# Fitting an antibody to a bacterial acylphosphatase

The site on this bacterial acylphosphatase poses a mixed chemical problem. Its strands and neighbouring loops set aromatic rings among arginines and glutamates, so a binder must cover oily surface while accommodating both kinds of charge.

Target: MAKPATFPPSLNRLWARIYGTVQGVGFRWHVLHRARTLELNGWVRNRADGSVEVIAEGPRPALASLLKALRQGPAGARVTRVEESWAEVAPEHEGFEIYR

Starting antibody Fv: VH: QVQLPESGPRLVKPSETLSLTCSVSGESIDRPFVPWTWIRQHPGKGLEWIGNIDYRGRAKYSPSLKTRLTISIDTSKNQFYLRLNSATAADTAVYYCARIQYPVSTSKGYSPKSVVWGQGTTVTVSS VL: DIVMTQSPLSLPVTPGEPASISCRSSQSVQYNNGRNYLDWYLQKPGQSPQLLIYLASNRASGVPDRFSGSGSGTYFTLKISRVEAEDVGVYYCMQTLRFPRTFGQGTKVEIK

The two are predicted to dock like this:
């Protein structure tokens, strides 16, 4: 069985940090809506440095969809950089929320 | 590398609060995918998970201790804390803090699970 | 709570011989992604514990290949293919699927 170059399906939690003009432009609400539509659990918050931070957990294809939406951002946002990390953890979140 | 010395009083009187600090050096505590963890070991006994806290300050507690237990984190001091109220002799143990890093994948590659323990501090609850 | 039960609790060994420790959980520690959230730790005399195996079968960094983990669901095994004197200590399994996290009682491995 050939191993894929990508990570195995067990990677089920995404951390992302989104930089740019991303606060005060409806970004957190955009993320909340997309995450709930994708049935992902986790949270989104603003950071003091002006970035937006996201934790999401669920199936890898849904997480990949969310990450694509994070890179694009809503109208009015200007995304200049997205950091991402993936982890193999047991699920710990219920629902998707905006944190402060 | 990463070190997690535990500190706090080694002798606690019954009914008082057991308070410990874990001082993290070698990396920032303000990072995802690490449950910052307290574990204890009673004399001659096995390991008991007490609780953990993430960098956002969300804690999970052992149900047997939950009513007396607070775990907190201060990312600006790179420390996390254990408070156990109303101590009894049954709380006498070696207390460990631990950095439990989940397996992580980035564009730079895969990092396996990694766990670093403090050296442990003995806390005796006695008159 | 998920109860973790180890067997045996005491394991006298002869250096050079194999050793096997089992761990049974009261509930499955396998998640629907196929992973088993089961770790093995070793606590050598006078030391803090150290991670040996995570996710049932993955060796942690620096752990010799004589250590292997296997199993699924509710039954897991740690094997040492050829025991060395430095392998003495207490071995613990730990489930990491549900809160609270729970350890087995420990298996004391010592030279006979």
């Amino acid at each position: 069985m050939a191993k894929p170059a990508t990570f195995p399906p067990s990677l089920n939690r995404l951390w992302a940090r989104i930089y740019g003009t991303v606060q005060g432009v409806g970004f957190r609400w955009h993320v909340l809506h997309r995450a709930r539509t994708l049935e992902l659990n986790g949270w989104v918050r603003n950071r003091a440095d002006g970035s937006v931070e996201v934790i999401a957990e669920g199936p890898r294809p849904a997480l990949a969809s969310l990450l694509k939406a994070l890179r694009q951002g809503p109208a009015g946002a200007r995304v200049t950089r997205v950091e991402e990390s993936w982890a193999e953890v047991a699920p710990e979140h219920e629902g998707f929320e905006i944190y402060r | 590398q990463v070190q997690l010395p535990e500190s706090g009083p080694r002798l606690v009187k019954p009914s008082e609060t057991l308070s410990l600090t874990c001082s993290v050096s070698g990396e920032s505590i303000d990072r995802p995918f690490v449950p910052w963890t307290w574990i204890r070991q009673h004399p001659g006994k096995g390991l008991e998970w007490i609780g953990n806290i993430d960098y956002r300050g969300r804690a999970k507690y052992s149900p047997s201790l939950k009513t007396r237990l607070t775990i907190s984190i201060d990312t600006s001091k790179n420390q996390f804390y254990l408070r156990l109220n109303s101590a009894t002799a049954a709380d006498t143990a070696v207390y460990y803090c631990a950095r439990i890093q989940y397996p992580v994948s980035t564009s730079k590659g895969y990092s396996p699970k990694s766990v670093v323990w403090g050296q442990g501090t003995t806390v005796t609850v006695s008159s | 709570d998920i109860v973790m039960t180890q067997s045996p609790l005491s394991l006298p060994v002869t250096p050079g011989e194999p050793a096997s420790i089992s761990c049974r959980s009261s509930q499955s520690v396998q998640y629907n992604n196929g992973r088993n959230y089961l770790d093995w730790y070793l606590q050598k005399p006078g030391q803090s514990p150290q991670l040996l195996i995570y996710l049932a079968s993955n060796r942690a960094s620096g752990v010799p290949d004589r250590f292997s983990g296997s199993g699924s669901g509710t039954y897991f095994t740690l094997k040492i293919s050829r025991v060395e004197a430095e392998d003495v200590g207490v071995y613990y399994c730990m489930q990491t699927l549900r809160f609270p996290r729970t350890f087995g009682q420990g298996t004391k491995v010592e030279i006979k």

Numbering runs sequentially along each chain. Antibody residues are marked VH or VL, and unmarked residues in the discussion belong to the target. Every structure and outcome here comes from computation, not from an assay. Each variant is built on and compared with the working design, the best so far.

## VH R to V at position 58 and Y to V at 102; VL Y to Q at 31 and Y to M at 37

Problem: VH R58 grazes Y99, and VH Y102 contacts V89 and hydrogen-bonds to E92. VL Y31 rests on P91, and VL Y37 on V89 and A90. Would you expect these edits to destabilise the complex?

Solution: No, predicted stability stays about the same, and the working design stands. The new residues make almost no contact, but the pose shifts and VH R56 forms a salt bridge with E92, which may compensate.

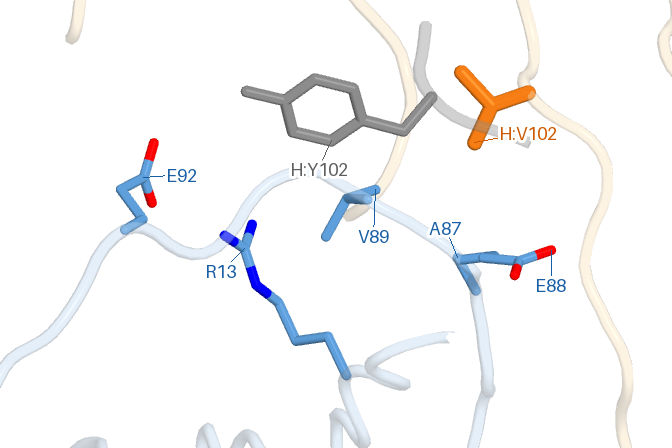
VH Y to V at position 102 near A87, V89 and E92, with the old side chain gray, the new one orange and target residues blue. Each close-up shows one of several predicted models, with close polar atoms joined by dashes; the text follows the consensus of the predictions, so the two can differ.

## VH D to W at position 30

Problem: VH D30 forms a salt bridge with R47. Could tryptophan weaken the interaction?

Solution: Yes, predicted binding is far weaker. The ring lies against R47, but apparently cannot replace the charge pairing.

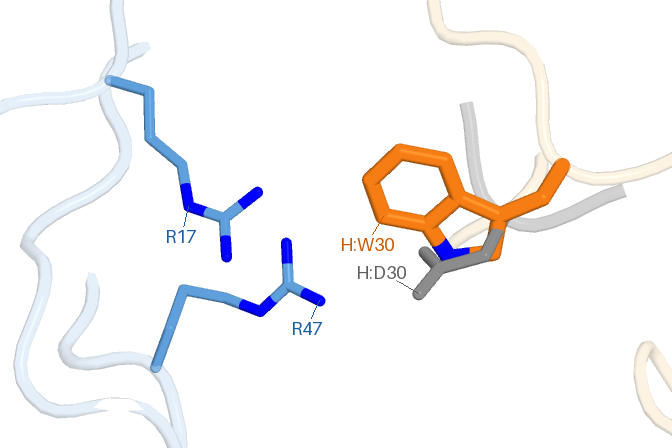
VH D to W at position 30, with R17 and R47.

## VH Y to N at position 55

Problem: VH Y55, in CDR-H2, packs against W43 and E53 and hydrogen-bonds to E53. Is this variant worth pursuing?

Solution: No, it is predicted to bind worse. Asparagine only brushes R45 and E53, and is probably too short to do either of tyrosine's jobs.

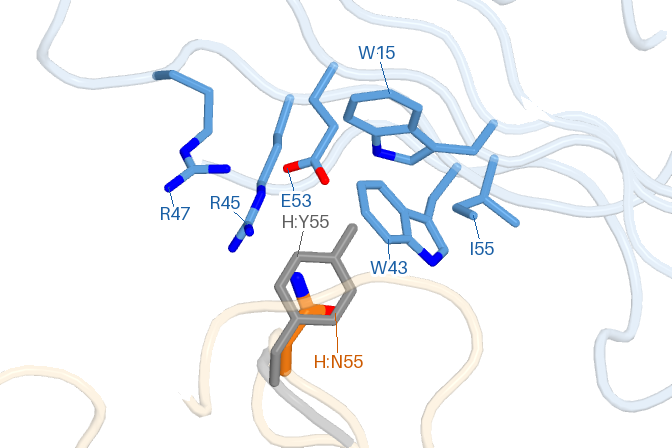
VH Y to N at position 55, with W43, R45 and E53.

## VH S to Y at position 105

Problem: VH S105, in CDR-H3, makes a backbone-to-backbone hydrogen bond with W86. Does tyrosine raise, lower or preserve binding?

Solution: It raises predicted binding and joins the working design. The backbone bond survives while the ring reaches F7, P8 and L11, probably burying nonpolar surface that serine leaves open.

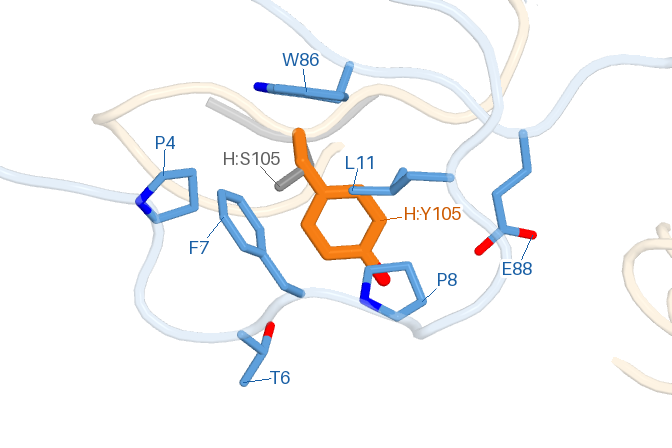
VH S to Y at position 105, with F7, P8, L11 and W86.

## VH P to I at position 32

Problem: VH P32 sits against W15. Would you expect isoleucine to destabilise the complex?

Solution: Yes, the modelled complex is far less stable. Isoleucine still meets W15, but the salt bridge from VH D30 to R47 disappears. Proline may hold CDR-H1 in the shape that this pairing needs.

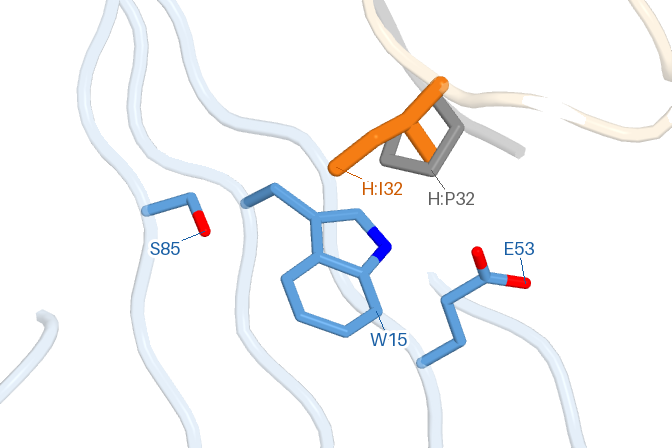
VH P to I at position 32, with W15, E53 and S85.

## VH Y to F at position 102; VL L to N at 55, L to K at 97 and R to Q at 101

Problem: VH Y102 contacts V89, and both it and VL R101 bond to E92. VL L55 and VL L97 graze E88 and A90 respectively. Could these edits weaken the interaction?

Solution: Yes, it is predicted to weaken. VH F102 keeps V89, but the three new VL residues have no lasting contact. Both bonds to E92 go, although VH R58 gains a salt bridge there. No single edit can be blamed.

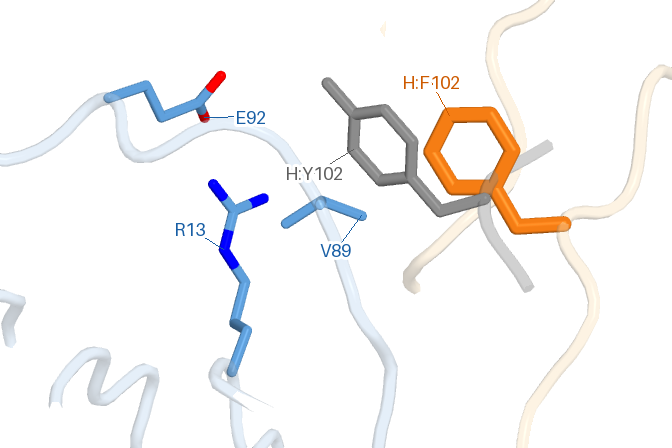
VH Y to F at position 102, with V89 and E92.

## VH Y to L at position 55, R to K at 58, V to I at 104 and Y to S at 105

Problem: VH Y55 engages W43 and E53, and VH Y105 covers F7, P8 and L11. VH R58 grazes E92 and H93, as VH V104 does S85 and W86. Is this variant worth pursuing?

Solution: No, predicted binding falls. VH I104 gains A87, but VH L55 loses E53 and VH S105 keeps only its backbone bond. The loss of both tyrosines is a plausible cause, given the single edits at those positions.

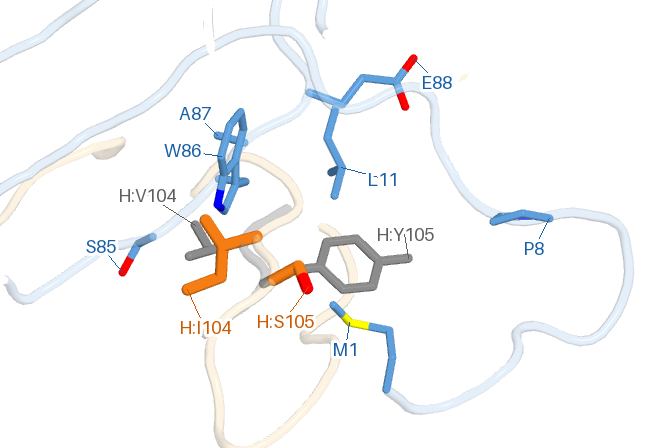
VH Y to S at position 105 and V to I at 104, with P8, L11, W86 and A87.

## VH P to V at position 103

Problem: VH P103 now only skims W86, A87 and E88. Does valine raise, lower or preserve binding?

Solution: It lowers predicted binding. Valine makes a backbone hydrogen bond with E88, but VL N33 loses its bond to S10 and VL Y37 its packing on E88. The branched side chain may unsettle these neighbours.

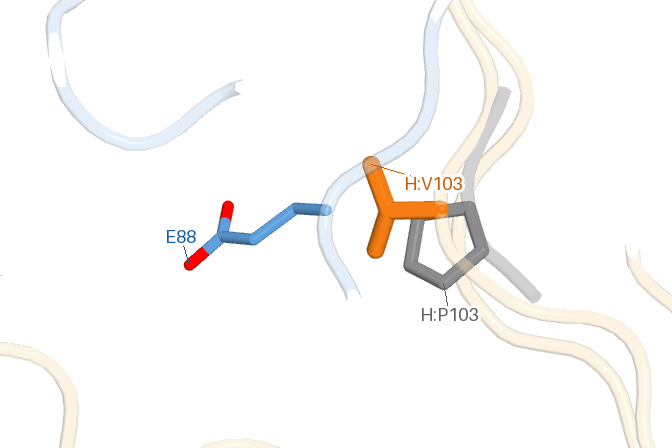
VH P to V at position 103, with E88.

## VH R to I at position 56

Problem: VH R56 lies against W43 and Y99. Would you expect isoleucine to destabilise the complex?

Solution: No, the modelled complex is stabilised, and the edit is kept. Isoleucine touches the same two rings, so contacts alone do not explain the gain. Removing a positive charge near R45 may help.

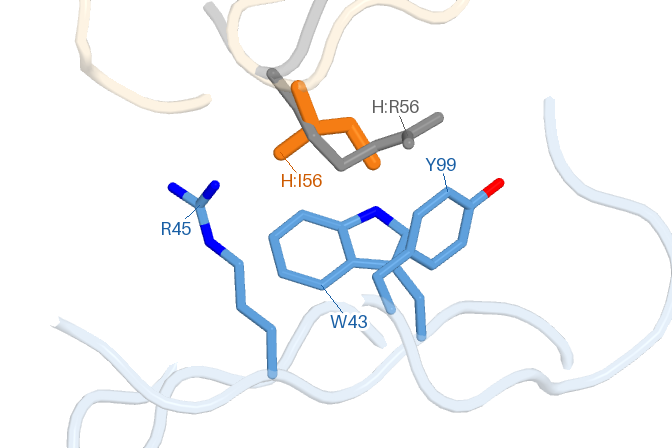
VH R to I at position 56, with W43, R45 and Y99.

## VH R to K at position 58, Y to P at 102 and T to S at 106; VL Y to F at 37

Problem: VH R58 now hydrogen-bonds to E92 and H93, VH Y102 contacts V89 and E92, and VH T106 grazes E84 and S85. VL Y37 covers E88 to A90 and bonds to the backbone there. Could these edits weaken the interaction?

Solution: Unlikely; it is predicted to strengthen, and all four enter the working design. VH P102 keeps V89, VL F37 keeps V89 and A90, and VH S106 settles on S85. Several hydrogen bonds and the VL R101 salt bridge go, while VH F33 gains L14 and I55. Closer nonpolar packing may be responsible, but no edit can be singled out.

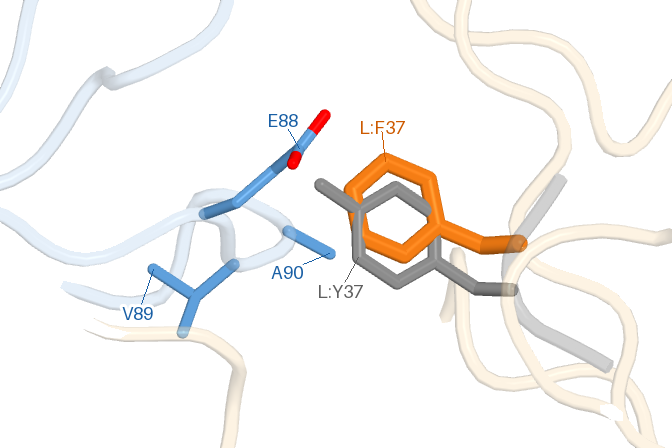
VL Y to F at position 37, with E88, V89 and A90.

## VH Y to R at position 55 and I to L at 56; VL R to P at 35 and F to V at 37

Problem: VH Y55 engages W43 and E53, and VH I56 meets W43 and Y99. VL R35 forms a salt bridge with E88, and VL F37 covers V89 and A90. Is this variant worth pursuing?

Solution: No, it is predicted to bind far worse. VH L56 keeps both rings, and VH R55 pairs with E53 but lies close to the positive R45 and R47. VL P35 loses E88, and VL V37 scarcely reaches A90. Repulsion and lost contacts probably add up.

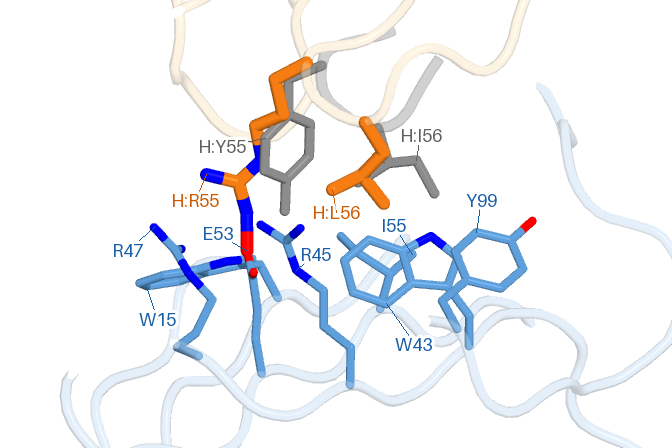
VH Y to R at position 55 and I to L at 56, with W43, R45, R47, E53 and Y99.

## VH I to D at position 56

Problem: VH I56 offers a nonpolar surface to W43 and Y99. Does aspartate raise, lower or preserve binding?

Solution: It roughly preserves predicted binding, so isoleucine stays. Aspartate touches both rings and hydrogen-bonds to W43. This suggests that the earlier gain owes more to losing arginine than to adding an oily group.

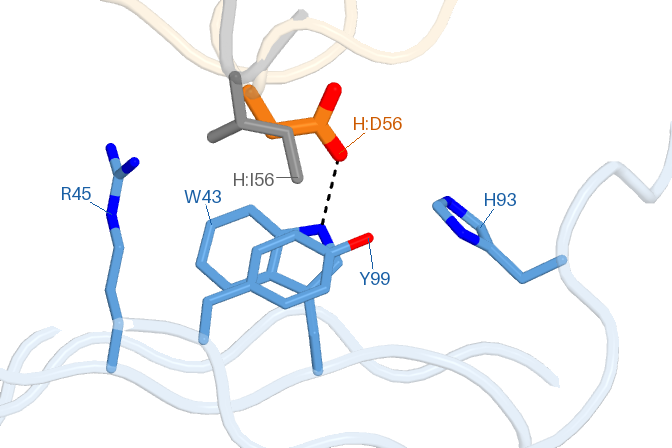
VH I to D at position 56, with W43, R45 and Y99.

## VH P to N at position 103

Problem: VH P103 now packs on E88 and shares a backbone hydrogen bond with it. Would you expect asparagine to destabilise the complex?

Solution: No, predicted stability is about the same, and proline stays. Asparagine keeps the backbone bond and adds another hydrogen bond to E88, perhaps offsetting lost packing. Proline itself seems not to be essential here.

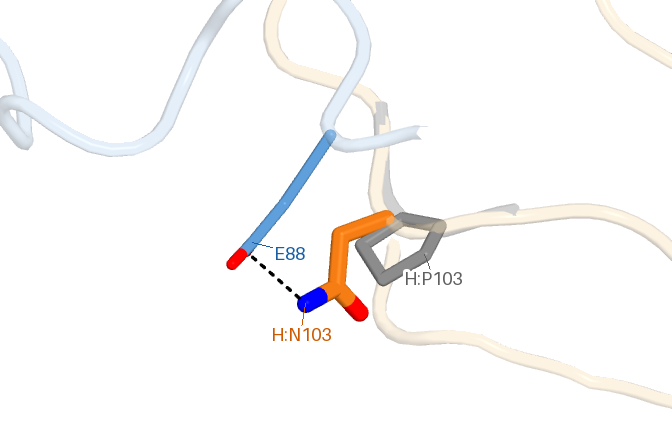
VH P to N at position 103, with E88.

## VL F to V at position 37

Problem: VL F37, in CDR-L1, spans V89 and A90. Could valine weaken the interaction?

Solution: Yes, predicted binding drops. Valine reaches only A90, so this patch probably rewards a larger side chain.

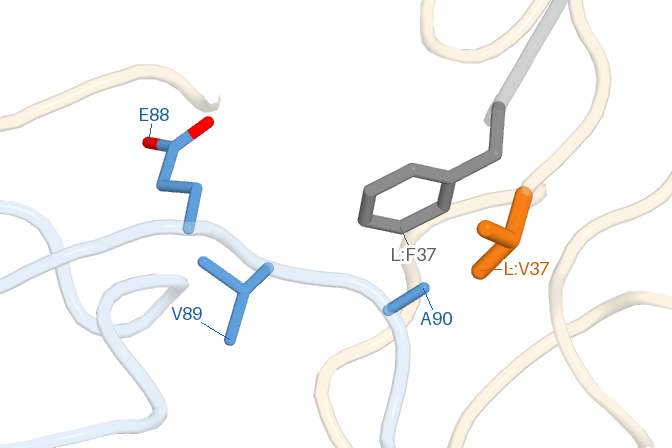
VL F to V at position 37, with V89 and A90.

## VH Y to R at position 55, I to V at 56 and Y to L at 110; VL L to F at 97

Problem: VH Y55 engages W43 and E53, and VH I56 meets W43 and Y99. VH Y110 has no lasting target contact, and VL L97 grazes A90. Is this variant worth pursuing?

Solution: No, it is predicted to bind worse. VH R55 again pairs with E53 while crowding R45 and R47. The other edited positions keep much the same contacts, making arginine the likeliest cause, though it is not tested alone.

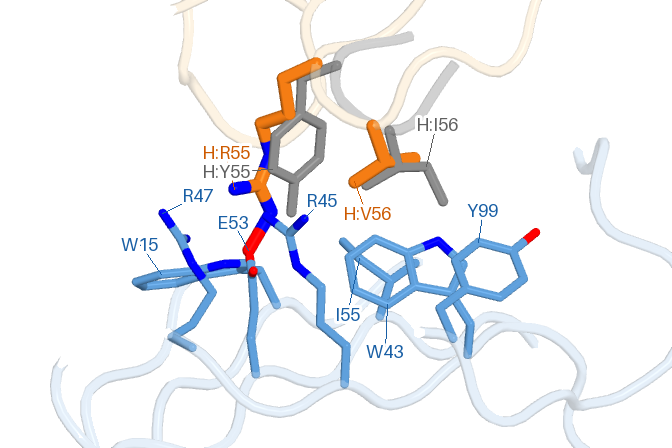
VH Y to R at position 55 and I to V at 56, with W43, R45, R47 and E53.

## VH Y to F at position 105

Problem: VH Y105 rests on L11 and bonds to W86 through its backbone. Does phenylalanine raise, lower or preserve binding?

Solution: It roughly preserves predicted binding, and tyrosine stays. Phenylalanine covers F7 and L11 and keeps the backbone bond, suggesting that the ring matters more than the hydroxyl.

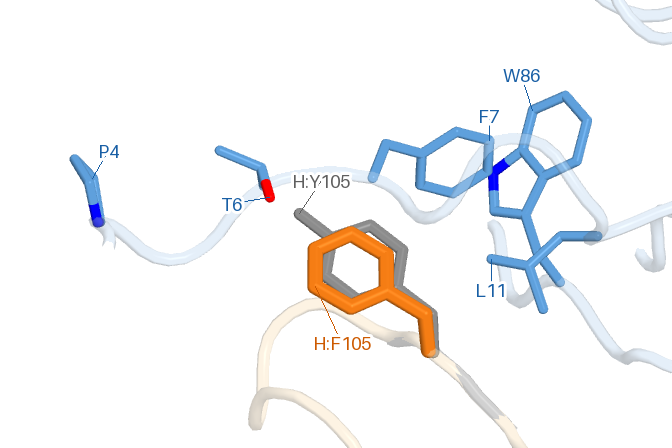
VH Y to F at position 105, with F7, L11 and W86.

## What this target wants

The best design carries VH I56, K58, P102, Y105 and S106 with VL F37. It is predicted to bind far better than the start, with a confidently modelled interface.

Final design: VH: QVQLPESGPRLVKPSETLSLTCSVSGESIDRPFVPWTWIRQHPGKGLEWIGNIDYIGKAKYSPSLKTRLTISIDTSKNQFYLRLNSATAADTAVYYCARIQPPVYSSKGYSPKSVVWGQGTTVTVSS VL: DIVMTQSPLSLPVTPGEPASISCRSSQSVQYNNGRNFLDWYLQKPGQSPQLLIYLASNRASGVPDRFSGSGSGTYFTLKISRVEAEDVGVYYCMQTLRFPRTFGQGTKVEIK

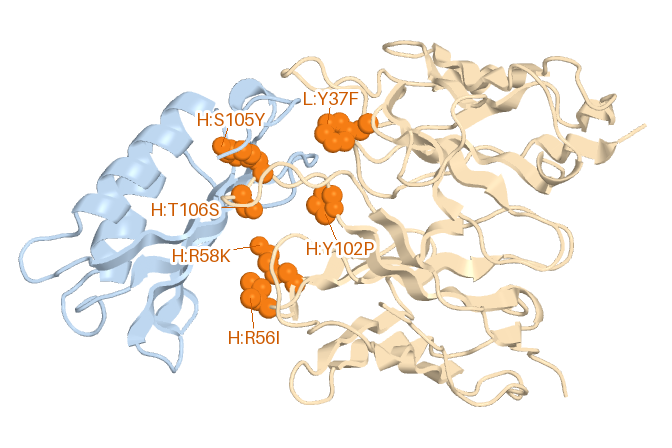
The final complex, with the target pale blue, the binder pale orange and side chains that differ from the start as orange spheres.

The predictions favor aromatic rings at VH 105 against L11, at VL 37 over V89 and A90, and at VH 55, where tyrosine serves both W43 and E53. In CDR-H1 they favor aspartate at VH 30 facing R47 and proline at VH 32 on W15. VH F33 packs broadly across the strands and VL R35 pairs with E88, though neither is tested alone. CDR-H3 holds W86 and E88 through backbone bonds, with proline or asparagine at VH 103. VH 56 accepts isoleucine or aspartate.

The models argue against positive charge at VH 55 or 56 near R45, against valine at VH 103, and against shrinking the rings at VH 55, VH 105 or VL 37.